# Fitting a minibinder to a bacterial heme NO-binding domain

A tyrosine on one of the target's strands offers a hydrogen-bonding partner amid a largely hydrophobic site. The target is a bacterial heme NO-binding domain-containing protein, possibly just one domain of it, and the binder was a 63-residue, three-helix miniprotein. Every structure and binding effect described here was predicted by computation, not measured.

Target sequence: MKGIVFTEFLEMVEEKFGYELVDLLLCEESLASGGVYTAVGTYDHGEMVTLVTNLSQQTGLPVPELLRTYGRYMFASFTRSYRPFVERATSAFELLSSVHHYIHVEVRKLYPDAELPHFTVEQPAANHLTMRYESERRLSDFAHGLIEGCLTHFNEKATVVQKKLTSDGTVVLFDIVKD

Starting binder: QRRSREDRRALREMRRLARELLRDEGASDEDIDFILDEFEENGDDESYYKIFLIMMMLLMSQL

A model of the two together, with the target as the first chain:
């Protein structure tokens, strides 16, 4: 897992809960990194599970809720940093569909053998988008939060429902219906 | 057509992040350089939007 995932998470914790809680999370002795993260570093995803679990214990908020909060935070952080590029899309459904279409069409033209994340996007109706997503690390509530952040960026209201297609939670369906 | 100083800085940061995410997915440095250089060849808003889309996809795959 790339260090940017950790540095952005800790920035969110500081913003929403304060620096004292960040310091407490980073004092966890089981962290192989010693609680030191750089954006370009590579770290075990188990350290993210530890940080999120300890945050849940400290705040009383469920891990799924914290992961969704983090996904929303991450999307907002990226729109602040890269706004001119995000604004090329005119709706959340356009952006989400463009991610799928672009990767499977344009990247395969350049690299026919490229390893690509396994997800598919379908739009059964104008107000309805589905995303089938393989969650290798079973933290799909983060992707749920990214979708919510995307909808918020475009000032769109929708119901986002996450359904596990496998019992182990490695395949998830996001069902997105606009109001 | 002329990019602001802030836009050029944002592009450099976005390219750097996309490189690190592609490396984490197991792409070679040669493949990463080829992918990112092909997307930046024209230096237009469409090219930068494509790099942003790659970054979003790879970020979703981190968890």
């Amino acid at each position: 897992m790339k260090g940017i995932v950790f540095t952005e998470f800790l920035e969110m914790v500081e913003e929403k809960f304060g620096y004292e809680l960040v310091d407490l999370l980073l004092c966890e002795e089981s962290l192989a990194s010693g609680g030191v993260y750089t954006a370009v570093g590579t770290y075990d995803h188990g350290e993210m599970v530890t940080l999120v679990t300890n945050l849940s214990q400290q705040t009383g908020l469920p891990v799924p809720e914290l992961l969704r909060t983090y996904g929303r935070y991450m999307f907002a952080s990226f729109t602040r940093s890269y706004r001119p590029f995000v604004e090329r899309a005119t709706s959340a459904f356009e952006l989400l569909s463009s991610v799928h279409h672009y990767i499977h069409v344009e990247v395969r033209k350049l690299y026919p053998d490229a390893e690509l994340p396994h997800f598919t996007v379908e739009q059964p109706a104008a107000n309805h988008l589905t995303m089938r997503y393989e969650s290798e690390r079973r933290l799909s509530d983060f992707a749920h939060g990214l979708i919510e952040g995307c909808l918020t960026h475009f000032n769109e209201k929708a119901t986002v429902v996450q359904k596990k297609l496998t019992s182990d939670g490695t395949v998830v369906l996001f069902d997105i219906v606009k109001d | 057509q002329r990019r602001s100083r802030e836009d050029r800085r944002a592009l450099r940061e976005m390219r750097r992040l996309a490189r690190e995410l592609l490396r984490d997915e197991g792409a070679s440095d040669e493949d990463i350089d080829f992918i990112l250089d092909e997307f930046e060849e024209n230096g237009d808003d469409e090219s930068y939007y494509k790099i942003f889309l790659i970054m979003m996809m790879l970020l979703m795959s981190q968890l």

That tyrosine, Y133, bonded to the backbone of binder M60 in helix 3, which supplied most of the interface. Each design below changed the baseline, the best binder up to that point. All changes are to the binder, and the partners named are the target's.

## Helix 1 and the far end of helix 3

L17M, in helix 1, left computed binding about level. Methionine lay against I4 and F78 just as leucine had, suggesting that either hydrophobic shape suited this patch. The baseline kept leucine.

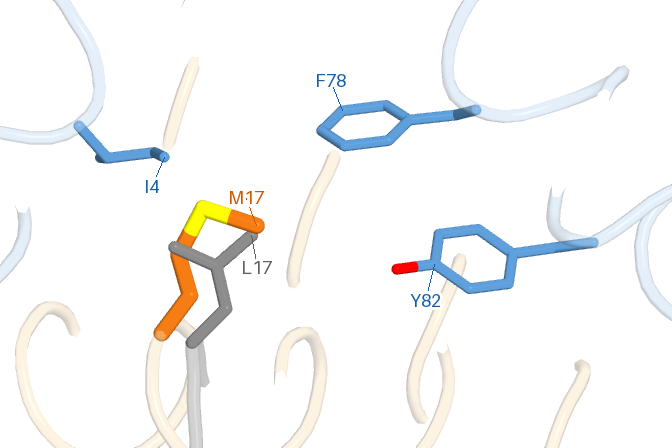
L17M beside I4, F78 and Y82, with the old side chain gray, the new one orange and target residues blue. Each close-up shows one of several predicted models, with close polar atoms joined by dashes; some don't hold up in repeat predictions, and the text doesn't count them.

M57Y, in helix 3, scored about even with the baseline. Tyrosine kept methionine's contacts with V99, I103, P117 and F119, reached L116 and hydrogen-bonded to the P117 backbone. The additions brought no clear predicted benefit, and methionine stayed.

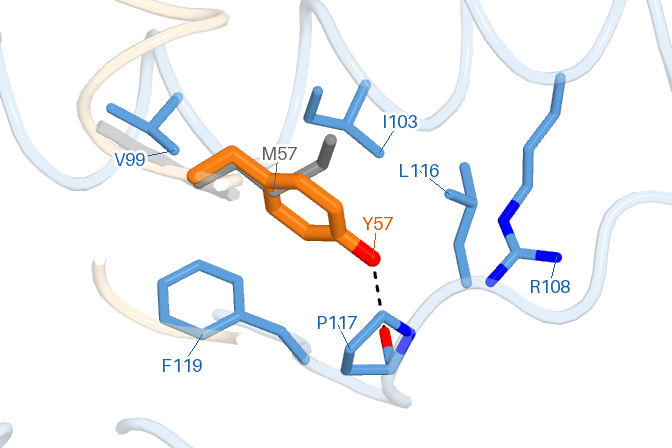
M57Y among V99, I103, L116, P117 and F119.

## The C-terminal pocket

D31H in helix 2, with L53M, Q62L and L63V along helix 3 and the tail, underperformed in silico and was dropped. No reliable pose emerged. Leucine could not have reproduced the bond from Q62's side chain to the K2 backbone, and valine offered less bulk for M1, L139 and F142, but no single change could be blamed.

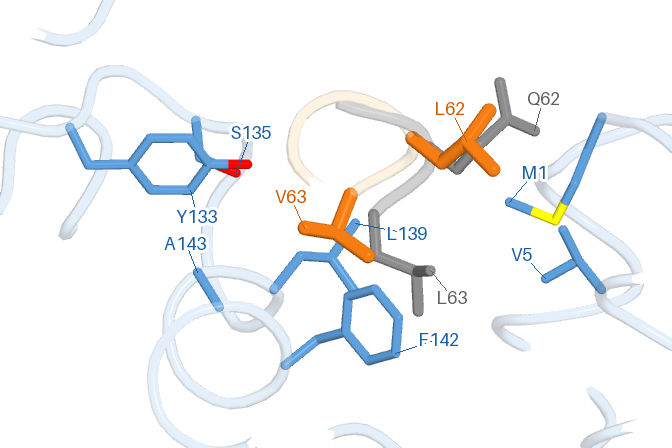
Q62L and L63V near M1, V5, L139 and F142.

L63F, at the binder's last residue, was predicted to boost binding and became the baseline. Leucine had touched M1, L139 and F142. Phenylalanine added V5 and Y70, while its backbone bonded to S135 and R137 in place of L139. The larger ring probably filled this hydrophobic pocket more completely.

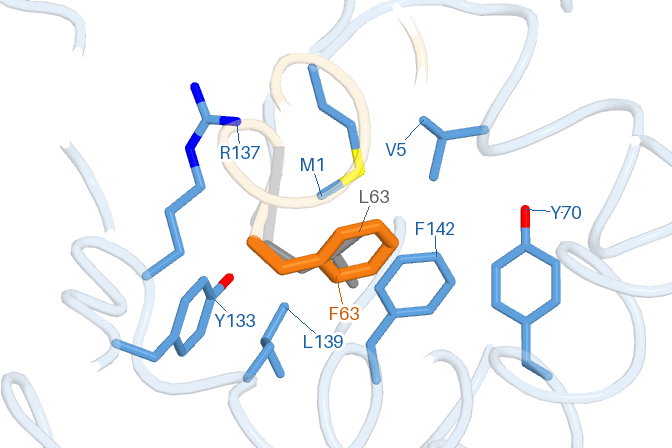
L63F among M1, V5, Y70, L139 and F142.

## The flanking helices and nearby positions

With D7E in helix 1 and F34E in helix 2, computed binding hardly moved, so neither was kept. Position 7 only grazed P84 either way. Glutamate at 34 gave up most of the ring's contact with L110, suggesting that this contact was dispensable.

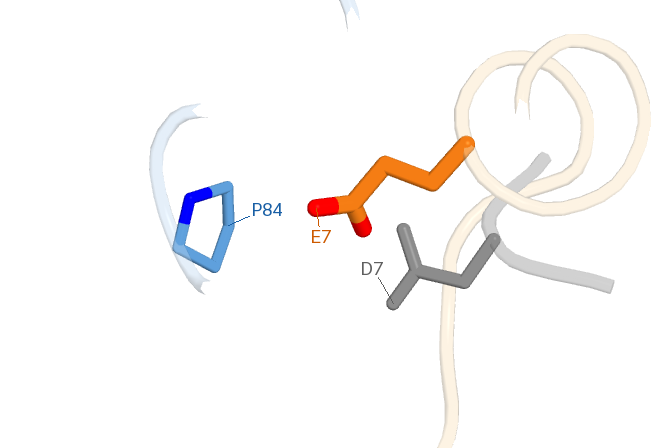
D7E next to P84.

D31Q alone scored on a par with the baseline and was set aside. Both side chains rested against Y111, so the negative charge seemed to matter little there.

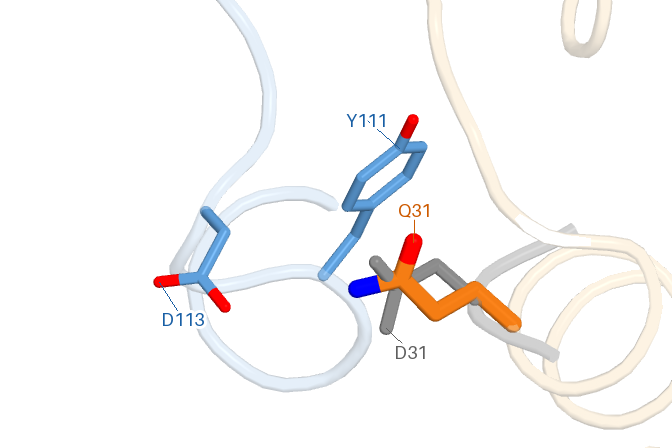
D31Q near Y111 and D113.

E40M in helix 2 and S61A in helix 3 together outperformed the baseline in silico, and both were carried forward. Position 40 had no lasting target contact before or after. Serine 61 had brushed R137, whereas alanine settled against P117. Alanine's nonpolar character and preference for helices may have helped, though its share was not isolated.

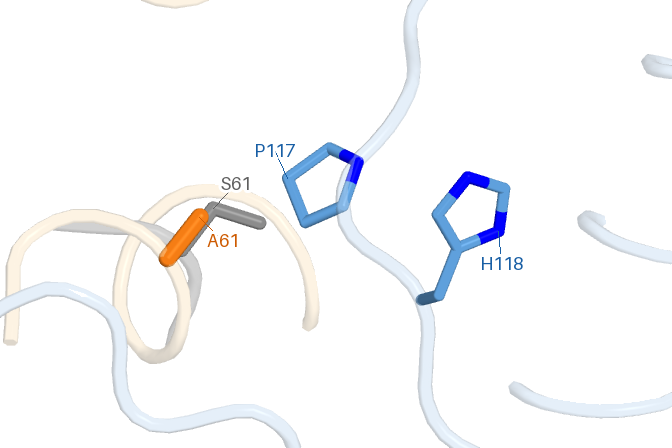
S61A beside P117 and H118.

R3W, in the N-terminal loop, and F34L were predicted to diminish binding and were discarded. Tryptophan lost arginine's salt bridge to E87 and found no stable partner. Leucine only skimmed L110, where phenylalanine had covered L110 and Y111. Since F34E had been tolerated, the salt bridge was a plausible suspect, though an unproven one.

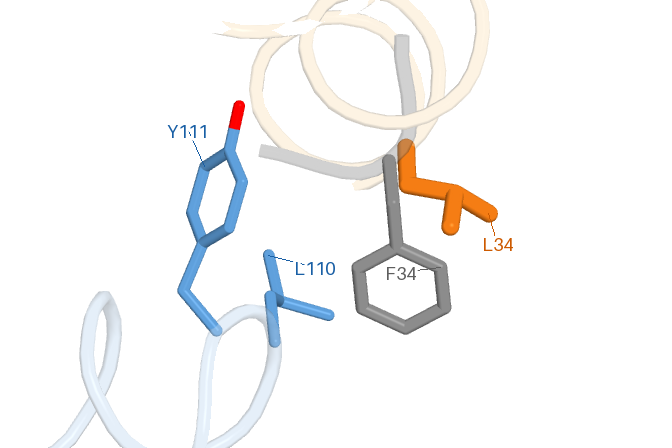
F34L beside L110 and Y111.

## Helix 3 against the target's hydrophobic face

E25D in helix 1 with L59F in helix 3 scored below the baseline, which stood. Position 25 remained at the fringe, near E115. Phenylalanine extended leucine's F78 contact to I4, V5, M74 and F142, but binder M14, I51 and F52 lost contacts with F78, F85 and F75, respectively. The ring may have displaced the surrounding packing.

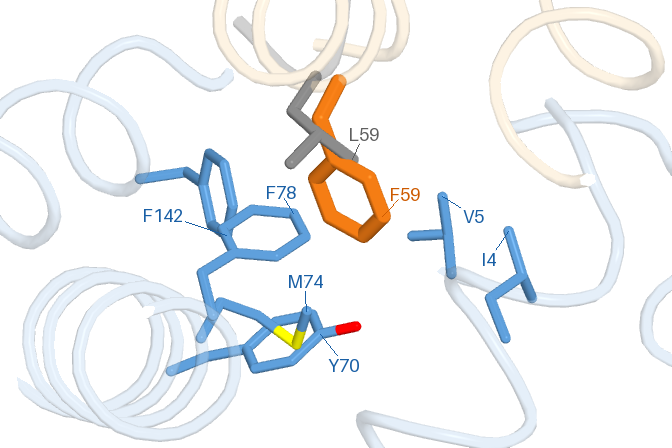
L59F among I4, V5, M74, F78 and F142.

Computed binding went down sharply with L17E and F52I, and the pair was rejected. The binder could not be placed with confidence. Glutamate put a charge where leucine had met I4, and isoleucine replaced a helix 3 ring that had spanned F75, F85, V86 and L95. Either could have undermined the hydrophobic fit.

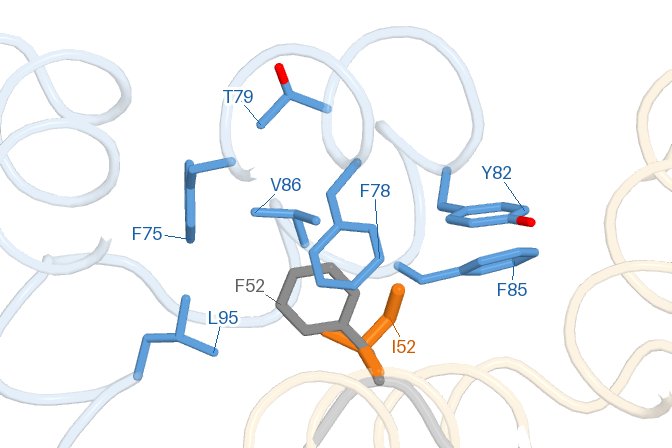
F52I near F75, F85, V86 and L95.

F52R by itself underperformed in silico, so phenylalanine stayed. Arginine lay along F78, Y82 and F85 but lost F75, V86 and L95, and helix 1 shed contacts with Y82, P84 and F85. A charged, flexible chain was probably a poor substitute for a ring in this nonpolar hollow.

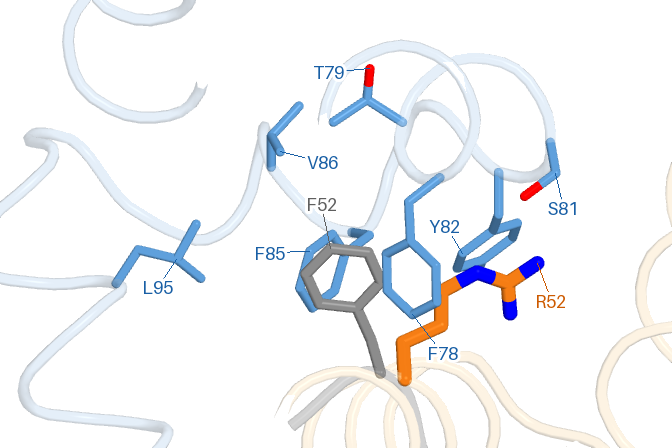
F52R among F78, Y82, F85, V86 and L95.

F34S, together with K50A, I54G and L59K in helix 3, scored far below the baseline and was abandoned. There was no trustworthy pose to inspect. The first three trimmed side chains that had met L110 and Y111, Y102, and I103, respectively. Glycine also tends to weaken helices, and lysine brought a charge toward F78, so several causes were possible.

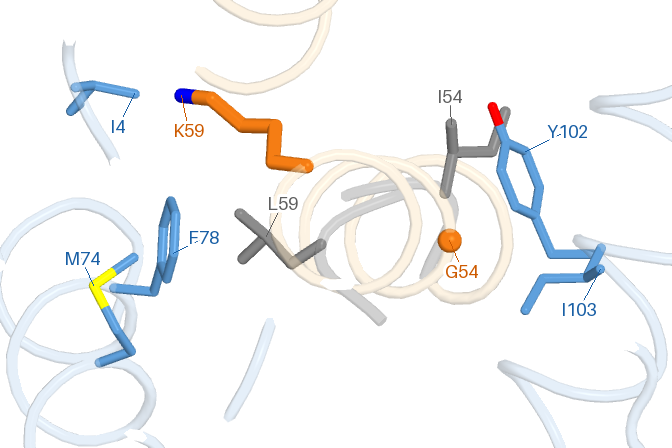
L59K and I54G near M74, F78, Y102 and I103.

E46Y and L53F, both in helix 3, were predicted to diminish binding greatly and were not retained. Tyrosine traded a salt bridge with R88 for a hydrogen bond to Y102. Phenylalanine kept leucine's partners S98, V99 and Y102 and added L95, while binder Y49 lost its packing against S98. Crowding or the lost charge pair might have been responsible.

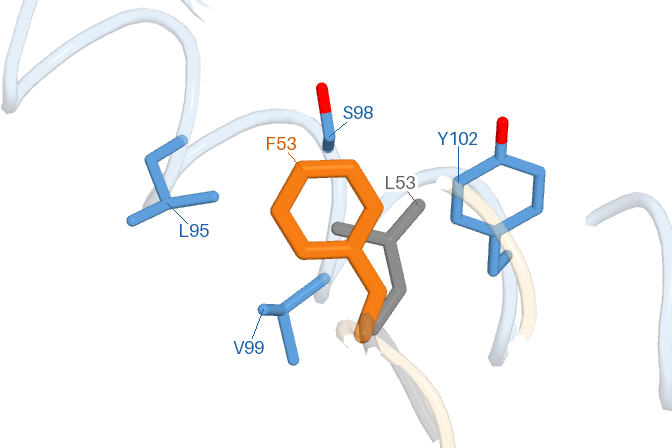
L53F against L95, S98, V99 and Y102.

## Around Y133 and the edges of the site

Computed binding went up with A10Q and A18I in helix 1 plus I54L and M60A in helix 3, and all four entered the baseline. Glutamine kept alanine's Y82 contact, reached F85 and bonded to the S81 backbone. Position 18 stayed clear of the target, and position 54 still met I103. Alanine 60 surrendered methionine's packing on M131, Y133 and L146 but preserved the backbone bond to Y133. That bulk was evidently not essential, although the gain belonged to the set.

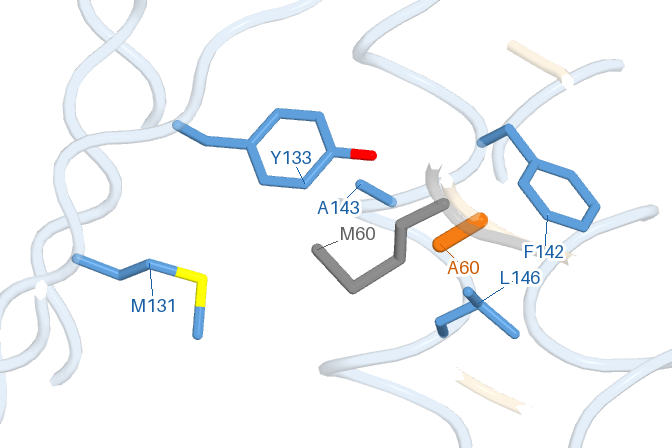
M60A near M131, Y133 and L146.

E20G in helix 1 with L59V made no clear difference in silico, and the baseline was unchanged. Glycine lost the salt bridge to K2, but binder D24 formed one, perhaps compensating. Valine touched M74 and F142 instead of F78, so a smaller hydrophobic residue appeared tolerable at 59.

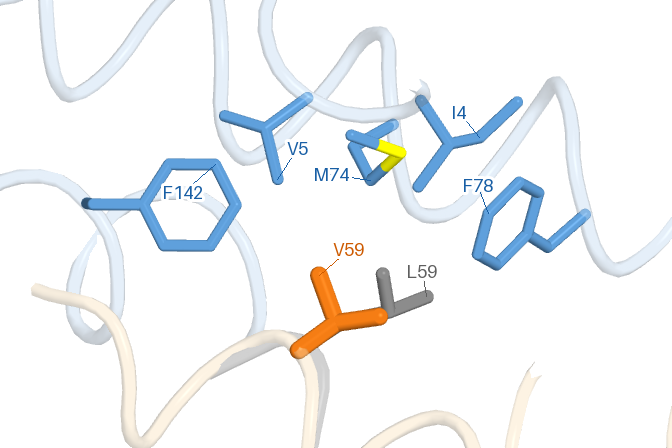
L59V among M74, F78 and F142.

E13K, A27V, F39L and F63N scored well below the baseline, by a large margin, and none was kept. Position 13 in helix 1 and position 27 in the following loop had only marginal contacts. In helix 2, F39 had covered I103, E106, V107 and L110, while leucine merely grazed E106. Asparagine 63 retained only L139 from the pocket. Losing the two rings was the likeliest cause, consistent with the earlier gain from L63F.

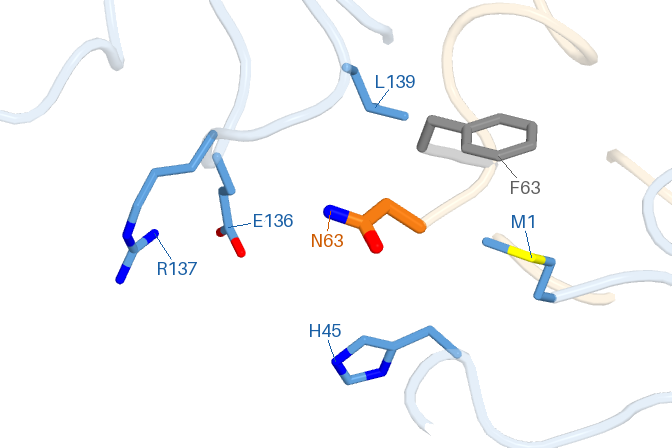
F63N near M1, R137 and L139, with the old binder laid onto the new pose.

## The L110–Y111 rim and the groove by Y102

D31Q and F34E, now combined, outperformed the baseline in silico and were adopted. Glutamine still rested on Y111. Glutamate kept the L110 contact and added a hydrogen bond to Y111, which phenylalanine could not make. Both changes had appeared in earlier designs that scored level, so the benefit may have depended on their pairing or on the changes accumulated since.

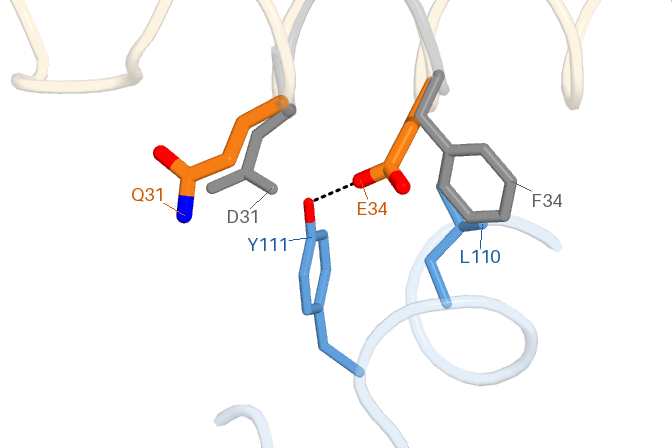
F34E and D31Q beside L110 and Y111.

L53M on its own was predicted to diminish binding, and leucine was retained. Methionine held L95 and V99 but lost S98 and Y102, and the bond from binder E34 to Y111 disappeared. Leucine's branched shape probably fitted this groove better.

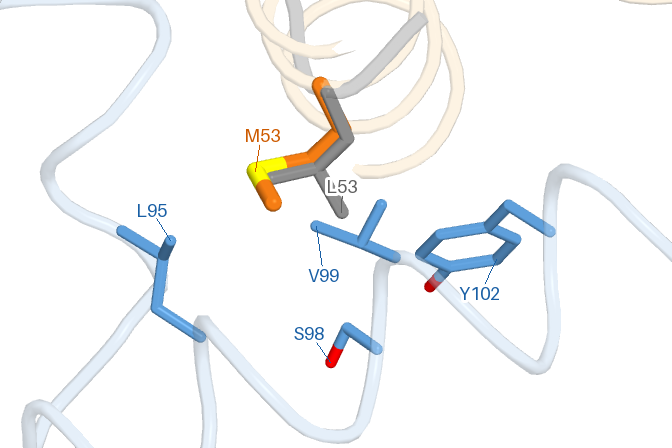
L53M among L95, S98, V99 and Y102.

## What this target wants from a binder

The best design carried A10Q, A18I, D31Q, F34E, E40M, I54L, M60A, S61A and L63F. It scored far above the start, with a confidently predicted interface.

Final binder: QRRSREDRRQLREMRRLIRELLRDEGASDEQIDEILDEFMENGDDESYYKIFLLMMMLLAAQF

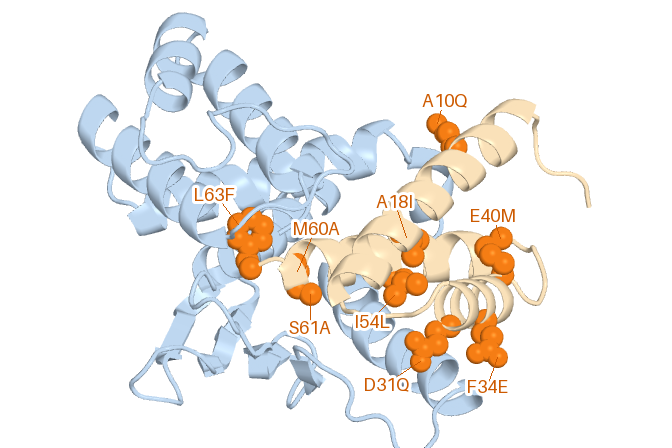
The final complex, with the target pale blue, the binder pale orange and side chains that differ from the start as orange spheres.

The predictions favored an interface carried by helix 3 and the tail. Single changes gave the clearest evidence: phenylalanine over leucine at 63 for the pocket lined by M1, V5, Y70, L139 and F142, phenylalanine over arginine at 52 beside F85 and V86, and leucine over methionine at 53 against V99 and Y102.

Grouped changes gave softer support to alanines at 60 and 61, a modest aliphatic residue at 59 and an aromatic at 39. They also favored polar residues at the edges, with Q10 reaching the S81 backbone and Q31 and E34 meeting Y111. Positions 17 and 57 tolerated methionine and tyrosine, respectively.

The predictions argued against charges at 17, 52 or 59, glycine at 54, rings at 53 or 59 and small residues at 63, though most of these were tried only alongside other changes. Extra contacts did not reliably raise predicted binding, so a bulkier side chain is best judged by whether the packing around it survives.